User: What surface does this nanobody cover on the GK1464-like domain-containing protein from Priestia?

Target: MEYVKRETAISELTHHMDDILNKYNLQGVSVYEEEGEGNHYYLGYTVKKDDHVFMLNRPYIKDKDGKLAVEKQEWTVQGNEGETNGYTSLEDAFQKIDEIIH

Starting nanobody: QLQLVETGGGLVKPGGSLRLSCVVSGFTFIVLIEAWVRQAPGKELEWVSDISELFPSTYYADSVKGRFTISTDNAKNTLYLQMSSLKPEDTAVYYCARLGIKRGKLRWYWGQGTQVTVSS

A model of the two together, with the target as the first chain:
């Protein structure tokens, strides 16, 4: 696992927000961050497209120094219809979102 | 543990006003959207209004635009619906709802509802 500072992980996600907002025609995008139980950590995006809200996240694990590593290199999409996993790219995740909205 | 409680319902004459409140207790999650949803007798649920704190926006159903106002008081964890110029067709049970994230899970939380009756 490759561990990075929390700030680095957040900066990576934040850096892409404007591109994601425009590329996928979103009405909003924000970085989602939440400490989990034990050493689990949640990072990803919350997005609004049309009148739908989705969360795209990846599971992280925190080490003793507070550094974060991606536990699994895939995205999870959550919405009103439930959760789907296994998206190896944001593009694949947003394709799923577009299918749900359609 | 987590509770959404609506208050402020009652009986009112046509043209009257009511203010609904929804107080959240036991709150331990990130809130994205707060909403009012109503169900009239024998009808399906109708999305009345919502407000997003994270993605600044408001929504009103066409049937209530100009008559209802949604607002929040974040210091008190309270959602409001100011209803004016009430009509008999506004008679319904009004539910507050919140879309939130807790432990990486996104879901809707609902209150028990409060009855609004508009009648002569």
């Amino acid at each position: 696992m490759e561990y990075v500072k929390r700030e680095t992980a957040i900066s990576e996600l934040t850096h892409h927000m404007d591109d994601i907002l425009n590329k996928y025609n979103l009405q909003g995008v924000s970085v989602y961050e939440e400490e989990g139980e034990g050493n689990h950590y949640y990072l990803g995006y919350t997005v609004k497209k049309d009148d739908h809200v989705f969360m795209l996240n990846r599971p992280y694990i925190k080490d003793k120094d507070g550094k974060l590593a991606v536990e699994k290199q895939e995205w999870t999409v959550q919405g009103n219809e439930g959760e789907t996993n296994g998206y190896t790219s944001l593009e694949d995740a947003f394709q799923k979102i577009d299918e749900i909205i359609h | 543990q987590l509770q959404l409680v609506e208050t402020g319902g009652g009986l009112v004459k046509p043209g009257g006003s009511l203010r609904l409140s929804c107080v959240v207790s036991g709150f331990t999650f990130i809130v994205l959207i707060e909403a009012w949803v109503r169900q009239a007798p024998g009808k399906e649920l109708e999305w009345v209004s919502d407000i997003s704190e994270l993605f600044p926006s408001t929504y009103y159903a066409d049937s209530v635009k100009g008559r209802f106002t949604i607002s929040t008081d974040n210091a008190k964890n309270t959602l409001y619906l100011q209803m004016s110029s009430l009509k008999p067709e506004d008679t319904a049970v009004y539910y507050c709802a919140r879309l939130g994230i807790k432990r990486g899970k996104l879901r809707w939380y609902w209150g028990q509802g409060t009855q609004v009756t508009v009648s002569s």

Model: It covers mostly beta strands, where the target's Tyr32, Val53 and Met55 offer nonpolar surface alongside its charged Glu34, Lys48 and Glu83. Every structure and binding effect here is computed, not measured. Numbering runs sequentially along each chain rather than by an antibody scheme. Each design is compared with the reference, the best so far.

User: What does Lys102Tyr do in the binder's CDR3?

Model: Predicted affinity rises, and this design becomes the reference. Both side chains only graze target Glu34. Binder Arg103 gains packing against target Glu37, so the benefit may be indirect.

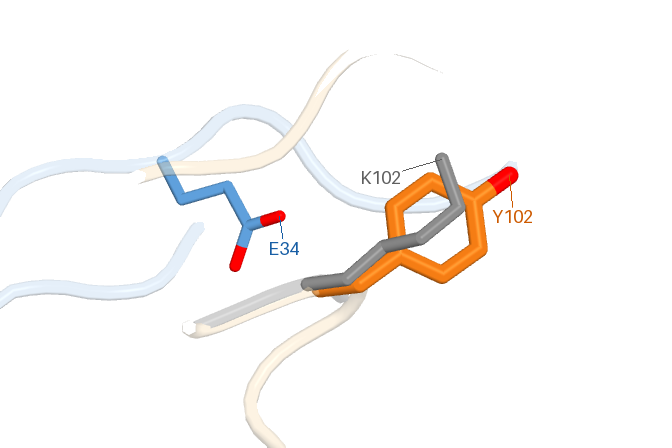
Lys102Tyr is shown near target Glu34, with the old side chain gray, the new one orange and the target blue. In every panel, a dashed line is a polar contact in that particular model; the text goes by what most predictions agree on, which may be fewer bonds.

User: And Tyr102Lys with Leu106Trp?

Model: The pair is predicted to bind far worse. Binder Leu106 packs against target Gln78 and Gly79, with a backbone hydrogen bond to Gln78, but this design has no reliable pose. Since the starting design docks with Lys102, tryptophan's bulk is the likelier cause.

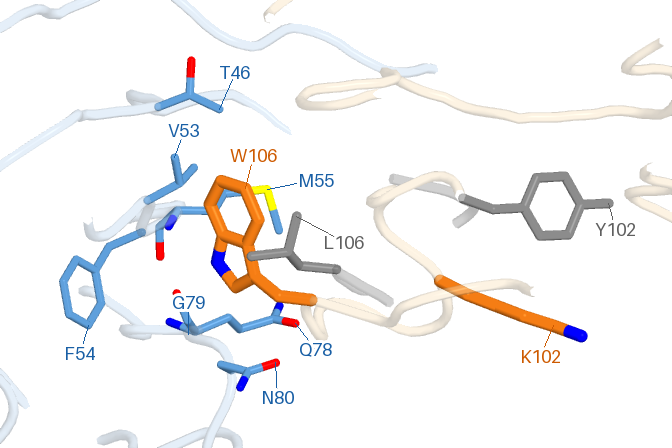
Leu106Trp and Tyr102Lys are overlaid on the reference pose, with target Phe54, Gln78 and Gly79.

User: What about Ile30Leu in CDR1?

Model: Predicted affinity falls. Either side chain rests against target Tyr32, so the contacts do not explain the difference.

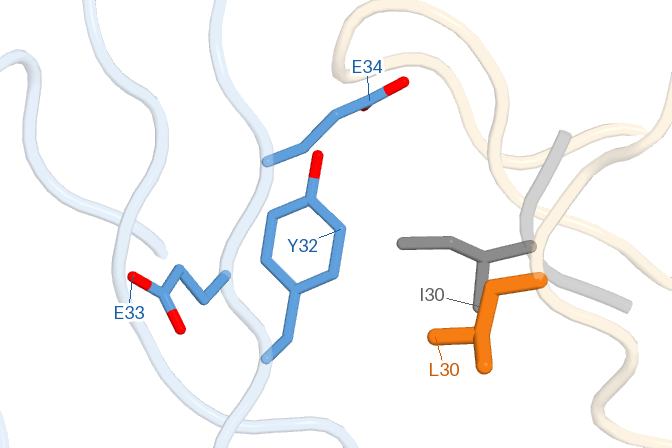
Ile30Leu is shown beside target Tyr32, Glu33 and Glu34.

User: How does Gly104Glu fare in CDR3?

Model: It is predicted to be very harmful. The glycine makes backbone hydrogen bonds to target Glu34 and Gln78, while the glutamate design cannot be placed with confidence. Repulsion from target Glu34 and Glu37 is a plausible reason.

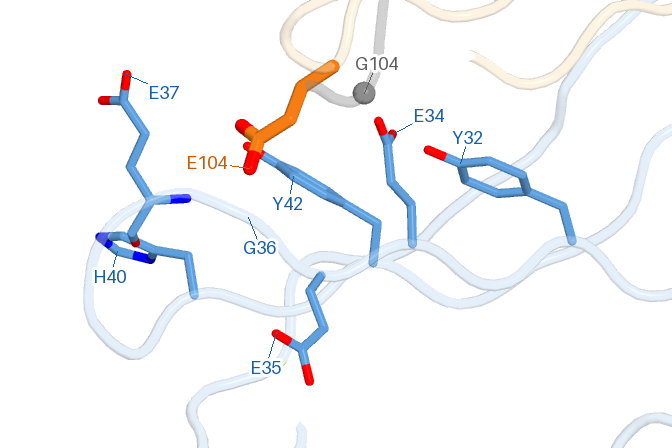
Gly104Glu is overlaid on the reference pose near target Glu34, Glu37 and Tyr42.

User: What if Ile30Phe and Leu106Tyr come together?

Model: Predicted affinity drops sharply. The original side chains lie against target Tyr32 and the Gln78–Gly79 stretch, respectively, and no dependable pose emerges with the rings. Either may be too bulky, but their effects cannot be separated.

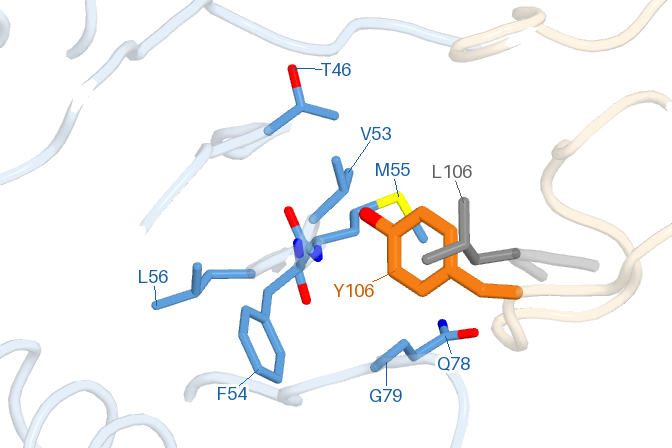
Leu106Tyr is overlaid on the reference pose near target Phe54, Gln78 and Gly79.

User: And Leu54Thr in CDR2?

Model: This design is predicted to bind better and becomes the reference, keeping Tyr102. Leucine only brushes target Thr46, and threonine brushes target Ser30 and Thr46. Next door, binder Phe55 trades contact with target Val29 for Val53, so the smaller neighbour may let that ring settle differently.

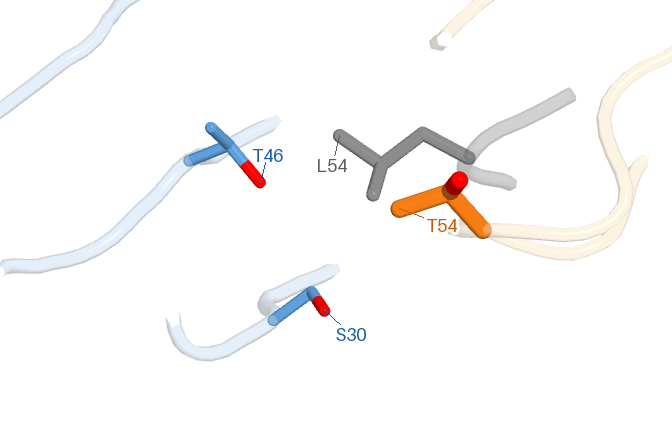
Leu54Thr is shown with target Ser30 and Thr46.

User: What comes of Phe55Arg with Leu99Asn?

Model: Together they are predicted to be very harmful. In the reference, binder Phe55 nestles against target Gly28, Thr46, Val47, Lys48 and Val53, and Leu99 in CDR3 also meets that valine. The new design has no trustworthy pose, perhaps because polar groups replace nonpolar packing, though neither mutation can be singled out.

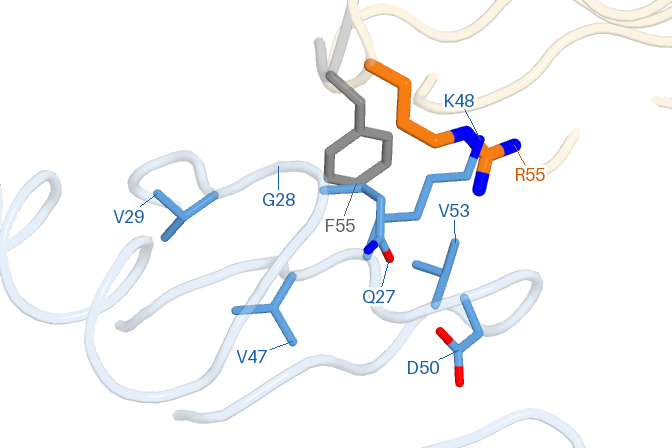
Phe55Arg is overlaid on the reference pose near target Gly28, Lys48 and Val53.

User: How about Leu99Gly alone?

Model: Predicted affinity falls steeply. Glycine has no side chain to cover target Val53, and the binder's placement becomes uncertain. Lost packing or a floppier CDR3 could be responsible.

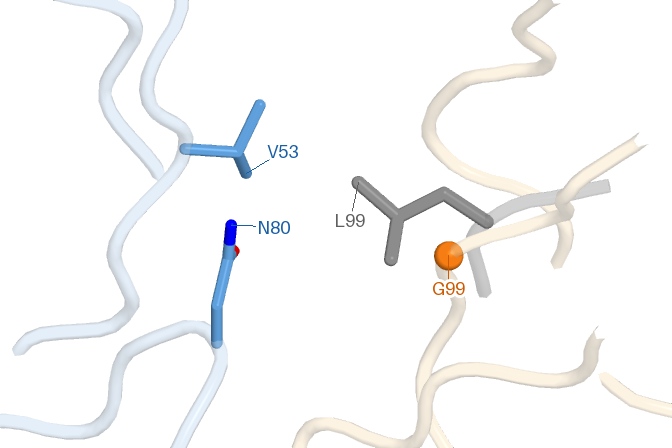
Leu99Gly is shown with target Val53 and Asn80.

User: What do Arg103Leu and Gly104Thr do together?

Model: They are predicted to be helpful, and both join Tyr102 and Thr54 in the reference. Both positions keep their backbone hydrogen bonds to target Glu34, as does 104 to target Gln78. Threonine adds packing against target Tyr42 without the charge that glutamate brings. That may contribute, but neither mutation is tested alone.

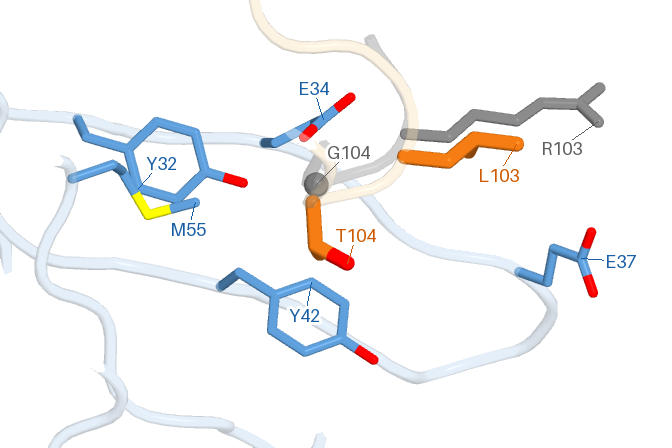
Arg103Leu and Gly104Thr are shown with target Glu34, Glu37 and Tyr42.

User: And Leu103Asn from there?

Model: Predicted affinity is about the same, so the reference keeps leucine. The bond to target Glu34 persists, and binder Leu106 gains contact with target Phe54. Position 103 bonds through its backbone, which may explain why such different side chains serve similarly.

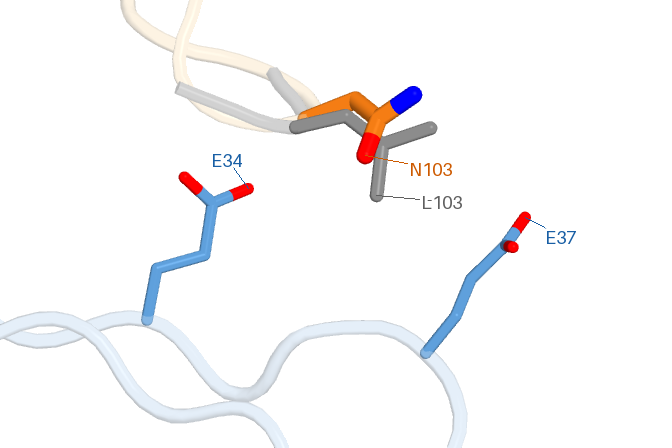
Leu103Asn is shown beside target Glu34 and Glu37.

User: What happens with Leu99Asp?

Model: It is predicted to bind much worse. Leucine's packing on target Val53 gives way to an uncertain pose. As with glycine, nonpolar cover is removed, and burying a charge probably adds a cost.

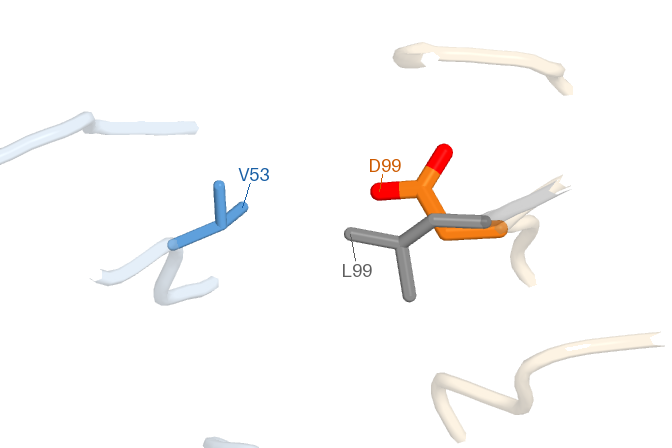
Leu99Asp is overlaid on the reference pose beside target Val53.

User: How does Phe55Tyr compare?

Model: Predicted affinity falls a long way. Tyrosine adds only a hydroxyl, yet no convincing pose results. The phenylalanine's niche between target Gly28 and Thr46–Lys48 may lack room or a partner for that group.

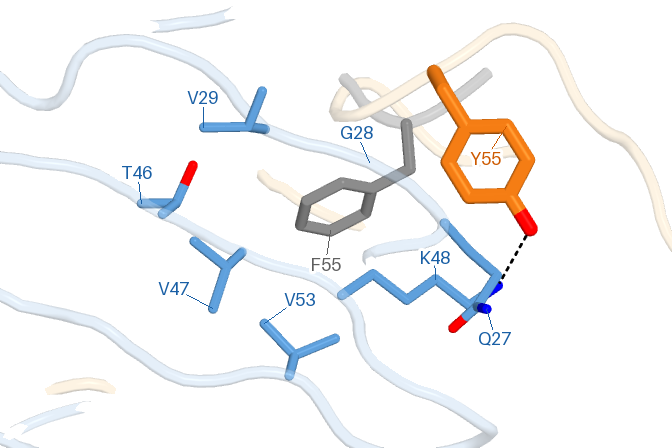
Phe55Tyr is shown among target Gly28, Thr46, Val47 and Lys48.

User: And Phe55Glu?

Model: It is predicted to be very harmful. The ring's packing is gone, and the binder has no assured placement. Target Lys48 is nearby, but any attraction to it apparently cannot replace a flat, nonpolar surface.

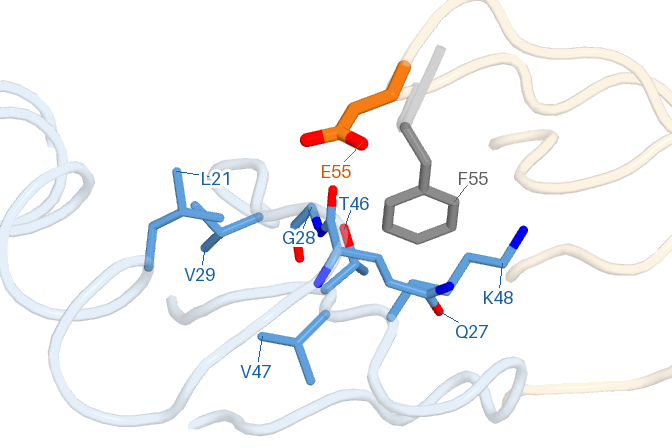
Phe55Glu is overlaid on the reference pose near target Gly28, Val47 and Lys48.

User: What does Ile33Trp do in CDR1?

Model: The design is predicted to bind worse. Isoleucine only skims target Val53, whereas tryptophan presses against target Lys48 and Val53, and binder Leu106 picks up target Phe54. These added contacts do not explain the decline, though fitting a large ring might impose strain.

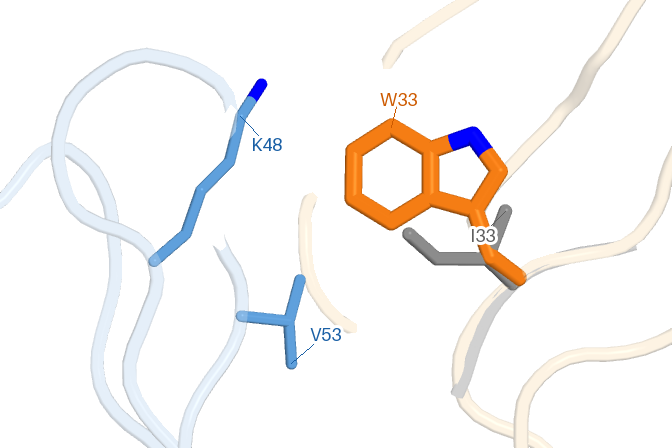
Ile33Trp is shown with target Lys48 and Val53.

User: What about Phe55Glu combined with Ser57Asp?

Model: Predicted affinity drops greatly. Binder Ser57 has only glancing contact with target Lys48, which the Phe55 ring lies against, and the doubly acidic design gives no reliable pose. Phe55Glu does that alone, so the aspartate's effect is unclear.

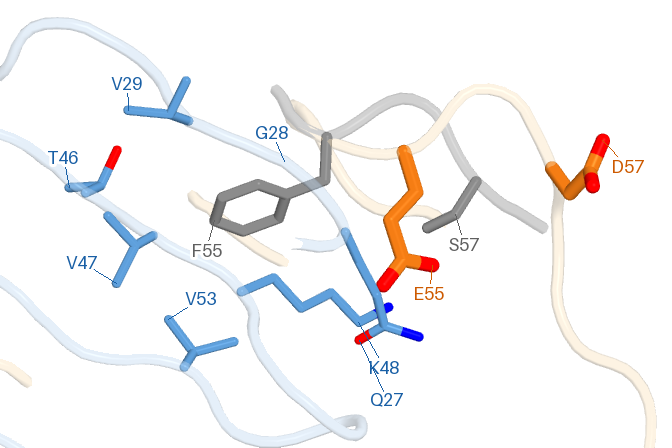
Phe55Glu and Ser57Asp are overlaid on the reference pose near target Gly28, Lys48 and Val53.

User: How does Leu106Lys fare?

Model: It is predicted to bind far worse. Leucine fits against target Gln78 and Gly79, while lysine leaves the pose unresolved. Taken with the tryptophan design, this suggests a site suited to a medium-sized, nonpolar side chain.

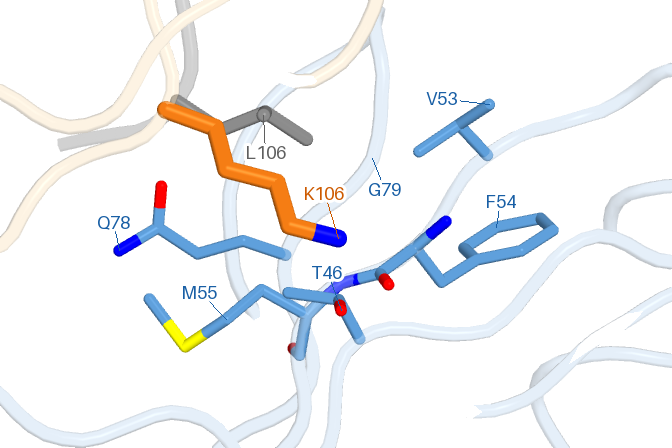
Leu106Lys is overlaid on the reference pose near target Met55, Gln78 and Gly79.

User: And Phe55Val?

Model: This mutation is predicted to be very harmful. Valine is nonpolar but probably too short to span target Gly28, Lys48 and Val53 as the ring does, and no credible pose emerges. Shape seems to matter here as well as hydrophobicity.

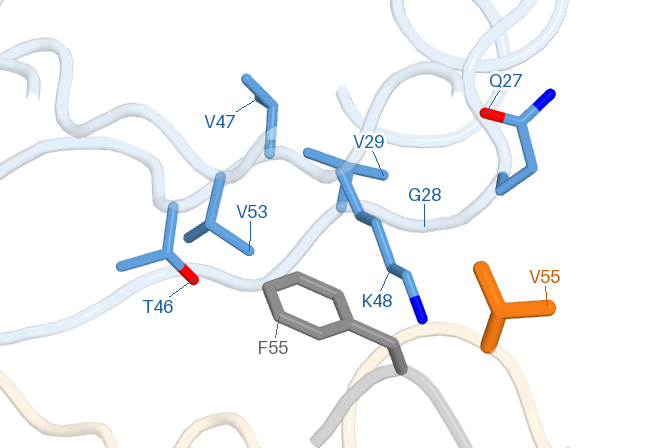
Phe55Val is shown among target Gly28, Thr46, Lys48 and Val53.

User: Which design is best overall, and what does this target want?

Model: The best carries Leu54Thr, Lys102Tyr, Arg103Leu and Gly104Thr. It is predicted to bind far better than the start, with a confidently modelled interface.

Its sequence: QLQLVETGGGLVKPGGSLRLSCVVSGFTFIVLIEAWVRQAPGKELEWVSDISETFPSTYYADSVKGRFTISTDNAKNTLYLQMSSLKPEDTAVYYCARLGIYLTKLRWYWGQGTQVTVSS

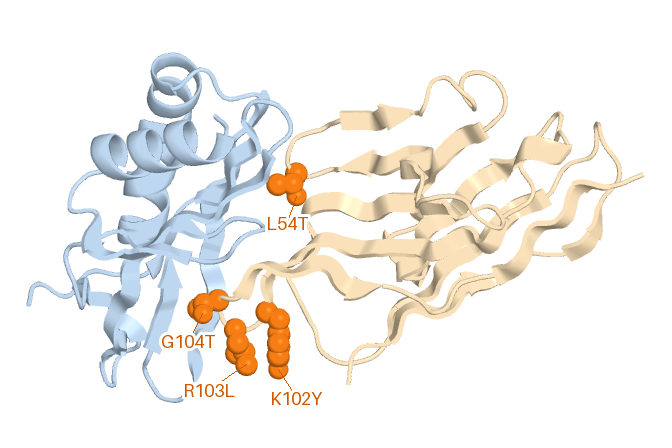
The whole complex is shown with the target pale blue, the binder pale orange and side chains that differ from the start as orange spheres.

The predictions favor closely fitted nonpolar side chains on the binder: phenylalanine at 55 against target Gly28, Thr46–Lys48 and Val53, leucine at 99 on target Val53, and leucine at 106 on target Gln78 and Gly79. Binder Ile30 and Ile101 cover target Tyr32, and binder Leu32 meets target Thr46, although Ile101 and Leu32 are never varied.

CDR3 also supplies backbone hydrogen bonds to target Glu34 and Gln78, and a salt bridge from its Lys105 to target Glu83. On the binder, the predictions favor threonine at 54, tyrosine at 102, and threonine at 104 alongside either leucine or asparagine at 103. They argue against tyrosine, valine or glutamate at 55, glycine or aspartate at 99, glutamate at 104, lysine or a bulky ring at 106, leucine at 30 and tryptophan at 33.